# Designing a minibinder for Lysin

Target, Lysin: MMIFDHMTVHASATPPSLDIGADWIRAEHLKRGWSDIGYHFVIKRDGMLEPGRPLSRTGAHVYGHNRKNLGVCLVGGVDEDGNPENNFTEAQFEALRVFISDQCGIYGIPLNNIKGHRDWSPDLNADGKISPNEYIKACPCFDVQEWLRGL

Starting binder: QDYEALIGEASSREELEERARILLMGDRSLGRRLVDKNRRFLPGYTEDDIDDFLDENLMYYADQ

Modelled complex:
């Protein structure tokens, strides 16, 4: 049984008009030289949960923090011009809520250990700013812990 | 970058990662050659262990 003590929420950084899923992301990661999709799960814009990288493998989704870290990606996170935007659907947020409940039940992940990709940056900006060209500083384009507390 | 000069025994996991990041800018096979000389820094020697290491260091540039 795999052991996970963290979960990280990501965005695919695709606009709403590009309505993709795990197979599309896998193809993109393979083109970039990865051995497989980096995320363990993908939540499509309609809320469908799709498997990605096998749970038997360490993810490839947060540099330096992949061990024991379950990766889930929501499709979206940029506007049609490529700027960071929280544009996930109600279906996606509902699916994420259910997913977190299920996975925390399985692995015993503390709720405080559920983070957004940007929450891992050691530099979470020493300057406190996010540039349009540094998507990791925005990903997943909402505050995961704040969202969790509002559930 | 002189990639061949980087393909050798690293003195630490940190040095291994630094070299891997540079070599993976060239291509994955260069990173694989580096790892093959430095297996003591990996948790195991399966293809998945090697792929997990290489994938993580490829994403360094995605996370920059």
């Amino acid at each position: 049984m795999m052991i996970f003590d963290h979960m990280t929420v990501h965005a695919s950084a695709t606009p709403p008009s590009l309505d993709i899923g795990a197979d599309w992301i896998r193809a993109e990661h393979l083109k970039r030289g990865w051995s497989d999709i980096g995320y363990h799960f993908v939540i499509k814009r309609d809320g469908m949960l799709e498997p990605g990288r096998p749970l038997s493998r360490t993810g490839a989704h947060v540099y330096g923090h992949n061990r024991k870290n379950l990766g889930v990606c929501l499709v979206g996170g940029v506007d049609e011009d490529g700027n960071p935007e929280n544009n996930f659907t109600e279906a996606q947020f509902e699916a994420l809520r259910v997913f977190i409940s299920d996975q925390c039940g399985i692995y015993g992940i503390p709720l405080n250990n559920i983070k957004g990709h940007r929450d891992w940056s050691p530099d979470l900006n020493a300057d406190g700013k996010i540039s349009p060209n540094e998507y990791i500083k925005a990903c997943p384009c909402f505050d995961v812990q704040e969202w969790l507390r509002g559930l | 970058q002189d990639y061949e000069a980087l393909i050798g025994e690293a003195s630490s996991r940190e040095e291994l990662e630094e070299r891997a990041r540079i070599l993976l800018m060239g291509d994955r096979s260069l990173g694989r050659r580096l790892v093959d000389k430095n297996r003591r820094f990996l948790p195991g020697y399966t293809e998945d262990d090697i792929d997990d290491f290489l994938d993580e260091n490829l994403m360094y540039y995605a996370d920059q």

All structures and binding changes here are computed predictions rather than measurements.

## Around the target's Tyr63

Problem 1. Do the helix 3 swaps Asp51→Leu, Glu56→Asp and Asp63→Gln improve the starting binder's fit to the target?

Solution. No, predicted binding worsens. Originally, binder Asp51 rests against target Ser35, Glu56 hydrogen-bonds to target Gly64 and Asn66, and Asp63 to target Tyr63 and His117. The variant cannot be placed reliably, so its contacts are unknown. The starting binder remains the parent sequence, the best design so far, on which each trial builds.

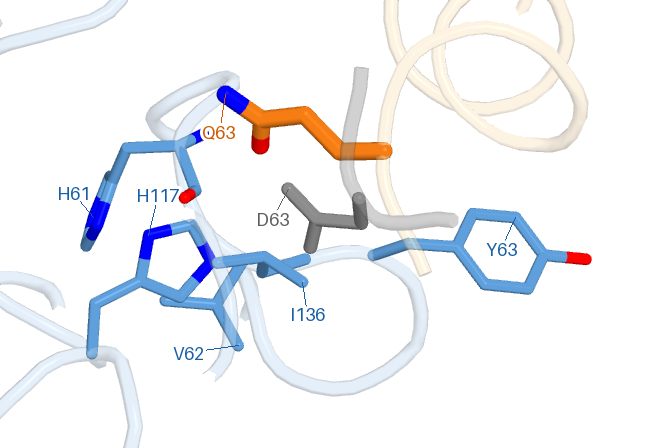
Asp63→Gln near target Tyr63 and His117, with the old side chain gray, the new one orange and target residues blue. These views use one predicted model apiece and draw its polar contacts as dashes; some don't hold up in repeat predictions, and the text doesn't count them.

Problem 2. Do Arg21→Gln in helix 1, with Asp48→Asn and Tyr60→Ile in helix 3, make the binder stick better?

Solution. No, predicted binding stays roughly level, and the swaps are not kept. Binder positions 21 and 60 still contact target Tyr63, and position 48 still meets target Arg57, which may explain the tolerance. Binder Asp63 does lose its hydrogen bond to target His117.

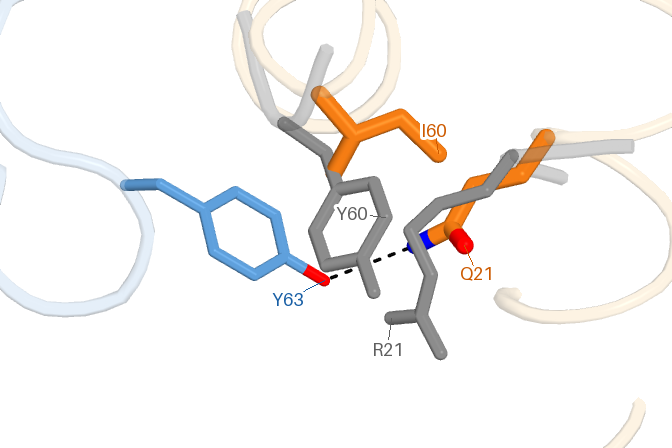
Arg21→Gln and Tyr60→Ile beside target Tyr63.

Problem 3. Will Arg21→Tyr, Glu56→His and Leu58→Phe let the binder engage more strongly?

Solution. No, it is predicted to engage far less strongly, and no dependable pose emerges. Rings replace binder Arg21 and Glu56, which hydrogen-bond around target Tyr63, and helix 3's Leu58, which lies against target Gly33 and Trp34. Crowding is plausible, but no swap can be singled out.

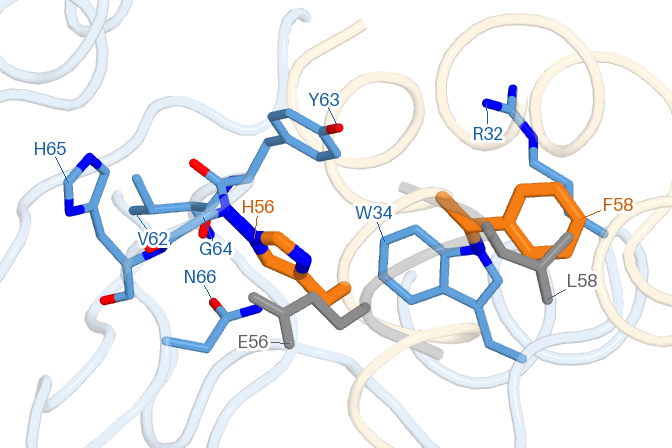
Glu56→His and Leu58→Phe with target Trp34, Tyr63 and Asn66.

## Around the target's Trp34 and Arg57

Problem 4. After Asp48→Trp, Asp52→Thr and Met59→Trp in helix 3, how well does this binder bind?

Solution. Less well, by prediction, with its placement uncertain. Threonine cannot reproduce binder Asp52's salt bridges to target Arg53 and Arg57. The tryptophans also add bulk beside target Arg57 and Trp34, so either charge or size could be responsible.

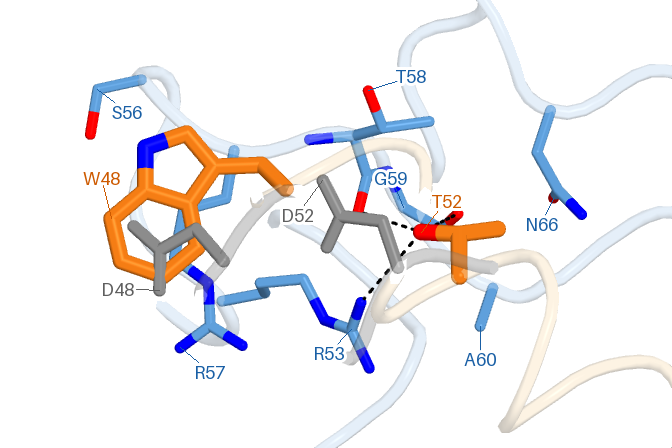
Asp52→Thr and Asp48→Trp near target Arg53, Arg57 and Thr58.

Problem 5. Does Leu58→Tyr alone improve complementarity at the interface?

Solution. No, modelled binding worsens. Leucine fits against target Gly33 and Trp34, where a larger, rigid ring may lack room. This remains an inference, since the variant yields no trustworthy complex.

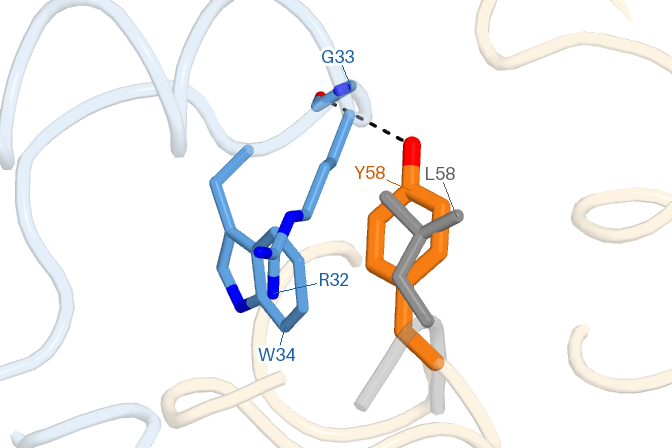
Leu58→Tyr beside target Arg32, Gly33 and Trp34.

Problem 6. Do Arg28→Asn in helix 2, Pro43→Glu in a loop and Asp48→Arg help the binder stick?

Solution. No, predicted binding is worse, and the pose is unresolved. Asparagine may be too short for binder Arg28's hydrogen bond to the target's Gly33 backbone, while binder Arg48 could repel target Arg57. Binder Pro43 only grazes target Arg67 in the parent sequence.

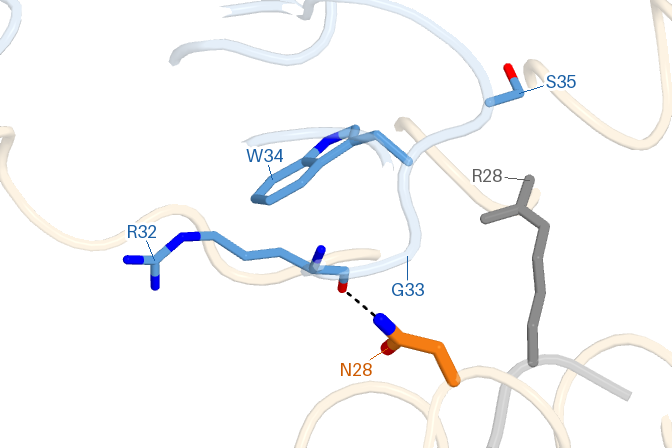
Arg28→Asn near target Gly33, Trp34 and Ser35.

Problem 7. Will Met25→Arg in helix 1 let the binder engage more strongly?

Solution. No, it is expected to engage about as strongly. Neither side chain makes a lasting contact with the target, and the parent sequence stays unchanged.

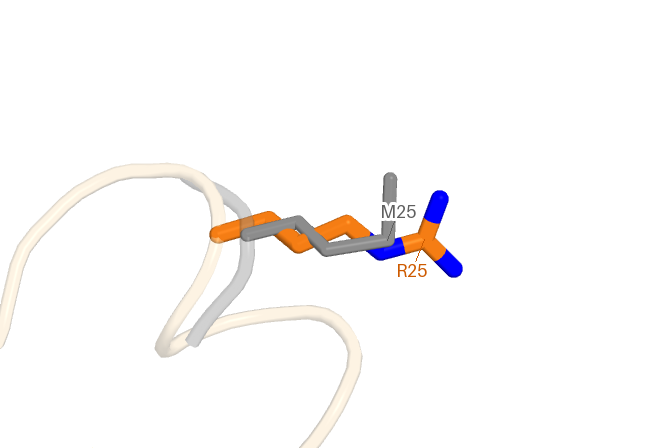
Met25→Arg, with no target residue close enough to draw.

Problem 8. After Asp55→Asn and Leu58→Asn in helix 3, how well does this binder bind?

Solution. The prediction is far weaker binding, without a reliable pose. Binder Asp55 hydrogen-bonds to target Ser35 and forms salt bridges with target Arg53 and Arg57. Asparagine keeps its shape but removes its charge, while the other swap puts a polar group where leucine meets target Trp34. Either could matter.

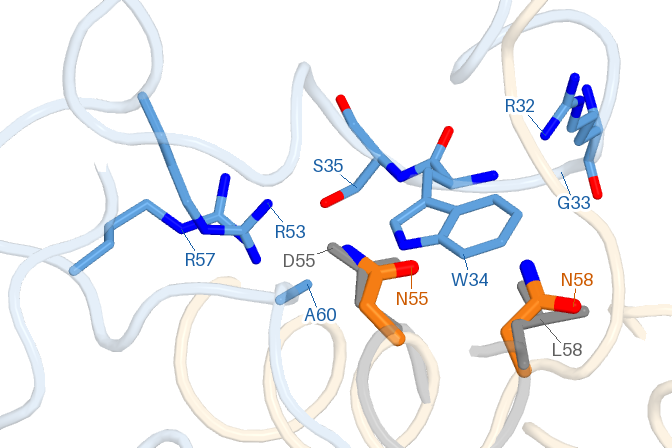
Asp55→Asn and Leu58→Asn laid onto the parent sequence's pose, near target Trp34, Ser35, Arg53 and Arg57.

Problem 9. Do Asp48→Tyr and Asp55→Gln improve the fit?

Solution. No, computed binding worsens greatly, and the new contacts cannot be established. Binder position 55 again loses the charge that pairs with the target's arginines, a likely cause, though tyrosine beside target Arg57 may contribute.

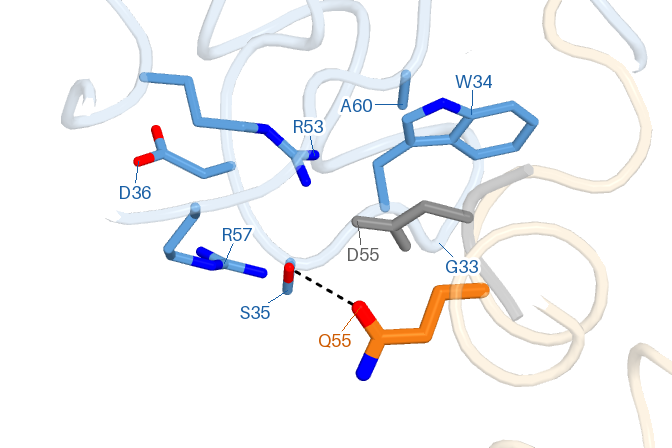
Asp55→Gln near target Ser35, Arg53 and Arg57.

Problem 10. Does Ala62→Asp in helix 3 make the binder stick better?

Solution. Yes, predicted binding improves. Alanine merely brushes target Trp34, whereas aspartate forms a salt bridge with target Arg32. This lone swap probably works by giving a nearby positive charge a partner, and Asp62 joins the parent sequence.

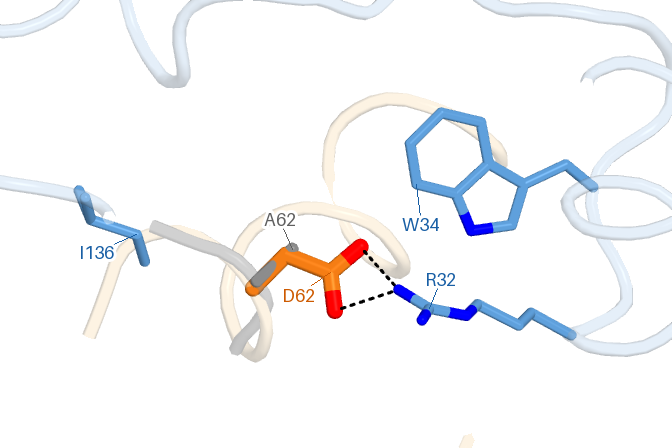
Ala62→Asp with target Arg32, Trp34 and Ile136.

Problem 11. Will Leu58→Phe and Gln64→Arg, at the binder's tail, strengthen its engagement?

Solution. No, predicted engagement is far weaker, with no clear placement. Binder Gln64 has no stable target contact to lose, so suspicion falls on phenylalanine crowding target Gly33 and Trp34. That fits trial 5, although the added arginine cannot be excluded.

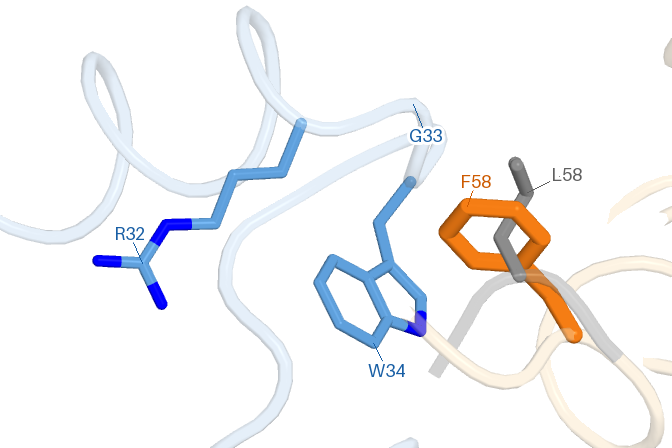
Leu58→Phe beside target Arg32, Gly33 and Trp34.

Problem 12. After Asp55→Asn and Leu58→Phe, how well does this binder bind?

Solution. It is predicted to bind far less well, and its pose is uncertain. The swaps remove a charge facing target Arg53 and Arg57 and add bulk beside target Trp34. Having binder Asp62 is not enough to compensate.

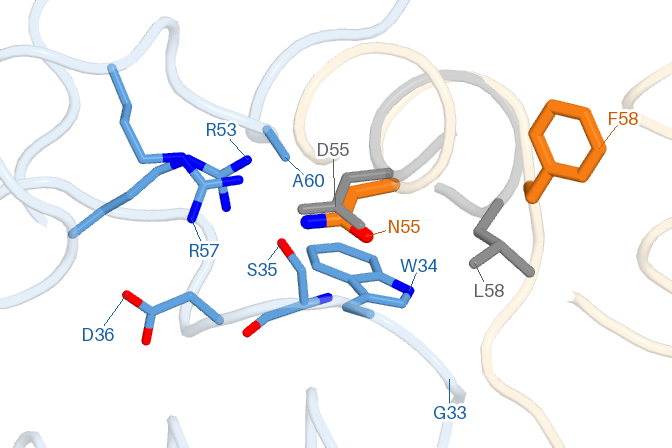
Asp55→Asn and Leu58→Phe overlaid on the parent sequence's pose, near target Trp34, Arg53 and Arg57.

## Along the binder's helix 3

Problem 13. Do Arg33→Glu in helix 2 and Met59→Gly improve complementarity?

Solution. Yes, predicted binding improves greatly, and both enter the parent sequence. Binder Met59 lies against target Trp34 and Ala60 through Tyr63, whereas glycine only skims target Trp34 and Tyr63. Binder position 33 makes no steady contact either way. The contacts do not explain the gain. Less bulk might ease the helix's fit, or a more negative binder might suit this arginine-rich site.

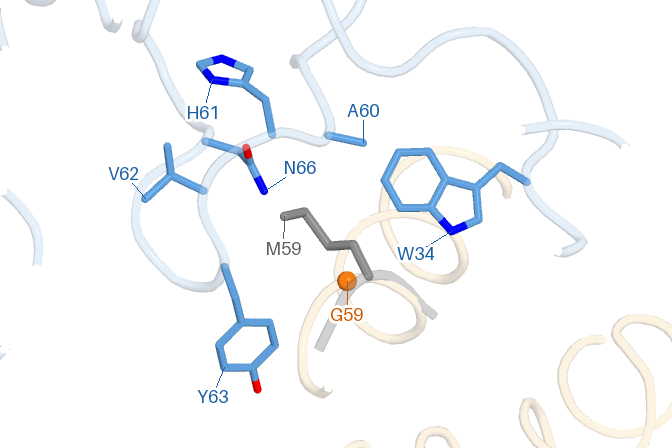
Met59→Gly near target Trp34, Ala60, His61, Val62 and Tyr63.

Problem 14. Does Glu56→Asp make the binder stick better?

Solution. No, predicted binding is worse. Aspartate still touches target Tyr63 and hydrogen-bonds to target Asn66 and the Gly64 backbone, so no lost contact accounts for the drop. The shorter side chain may reach those partners with poorer geometry.

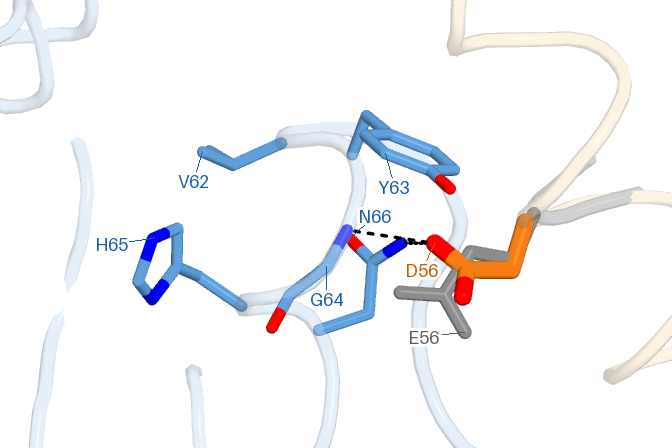
Glu56→Asp beside target Tyr63, Gly64 and Asn66.

Problem 15. Will Asp48→Met, Asn57→Gln and Leu58→Ala let the binder engage more strongly?

Solution. Yes, modelled engagement is stronger, and the parent sequence takes all three. Binder Asp48 and Asn57 make only glancing contact by this stage. The longer Met48 rests against target Arg57, and Gln57 both packs against and hydrogen-bonds to target Tyr63. Binder Ala58 retains contact with target Gly33 and Trp34. Elsewhere, binder Arg28 gains packing against target Trp34, while binder Asp51 and Asp52 let go of target Ser35 and Thr58, respectively. No single swap can take the credit.

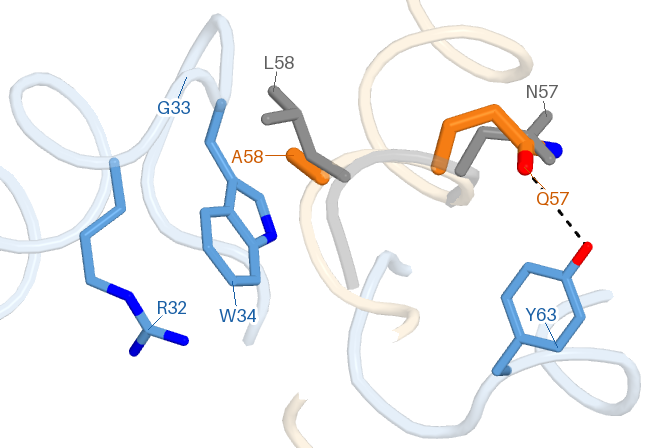
Leu58→Ala and Asn57→Gln with target Gly33, Trp34 and Tyr63.

Problem 16. After Asp52→Pro and Glu56→Asp, how well does this binder bind?

Solution. Far less well, by prediction. Proline loses the salt bridges to target Arg53 and Arg57 and may distort the helix. The binder shifts, and its Arg28, Met48 and Ala58 lose packing against target Trp34, Arg57 and Gly33, respectively. Binder Asp56 keeps glutamate's contacts, though that swap is unfavorable alone in trial 14.

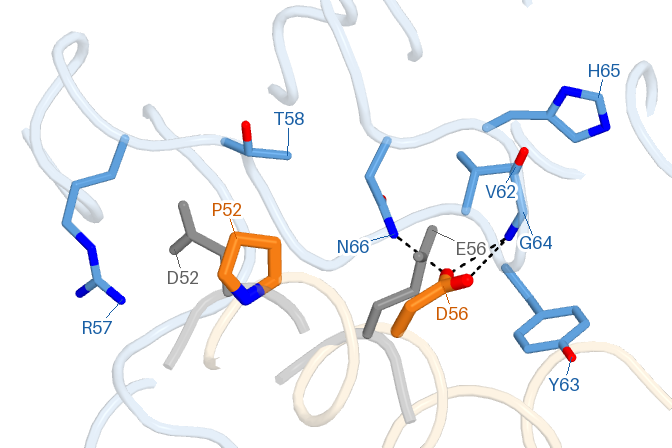
Glu56→Asp and Asp52→Pro near target Arg57, Tyr63 and Asn66.

Problem 17. Do Arg21→Lys and Asp63→Ala improve the fit?

Solution. No, predicted binding worsens sharply. Lysine keeps the hydrogen bond to target Tyr63 and adds packing, although binder Gln57 stops packing there. Alanine loses binder Asp63's hydrogen bonds to target His117 and the Tyr63 backbone, which seems the likelier cause.

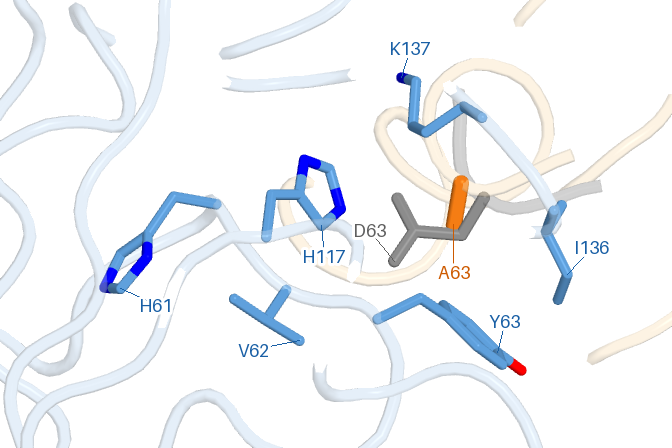
Asp63→Ala near target Tyr63, His117, Ile136 and Lys137.

## The whole interface

The best design comes from trial 15 and is predicted to bind far better than the start, with a confidently modelled interface. It carries Arg33→Glu, Asp48→Met, Asn57→Gln, Leu58→Ala, Met59→Gly and Ala62→Asp.

Final binder: QDYEALIGEASSREELEERARILLMGDRSLGRELVDKNRRFLPGYTEMDIDDFLDEQAGYYDDQ

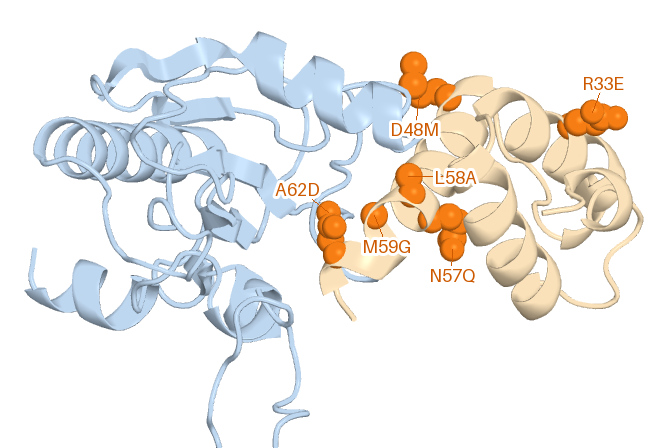
The final complex, with the target pale blue, the binder pale orange and side chains that differ from the start as orange spheres.

The predictions favor an acidic face on binder helix 3, with Asp52 and Asp55 pairing with target Arg53 and Arg57, and Asp62 with target Arg32. Around target Tyr63, they favor glutamate's reach at binder position 56, aspartate at 63, and hydrogen-bonding side chains at 21 and 57. Binder Arg28 holds the target's Gly33 backbone, while binder Met48 and Tyr60 supply packing.

Near target Trp34, the favored design has small residues at binder positions 58 and 59, though neither is tested alone. The predictions argue against aromatic rings at binder position 58, shortening Glu56, proline at 52, and combinations that neutralize Asp52, Asp55 or Asp63.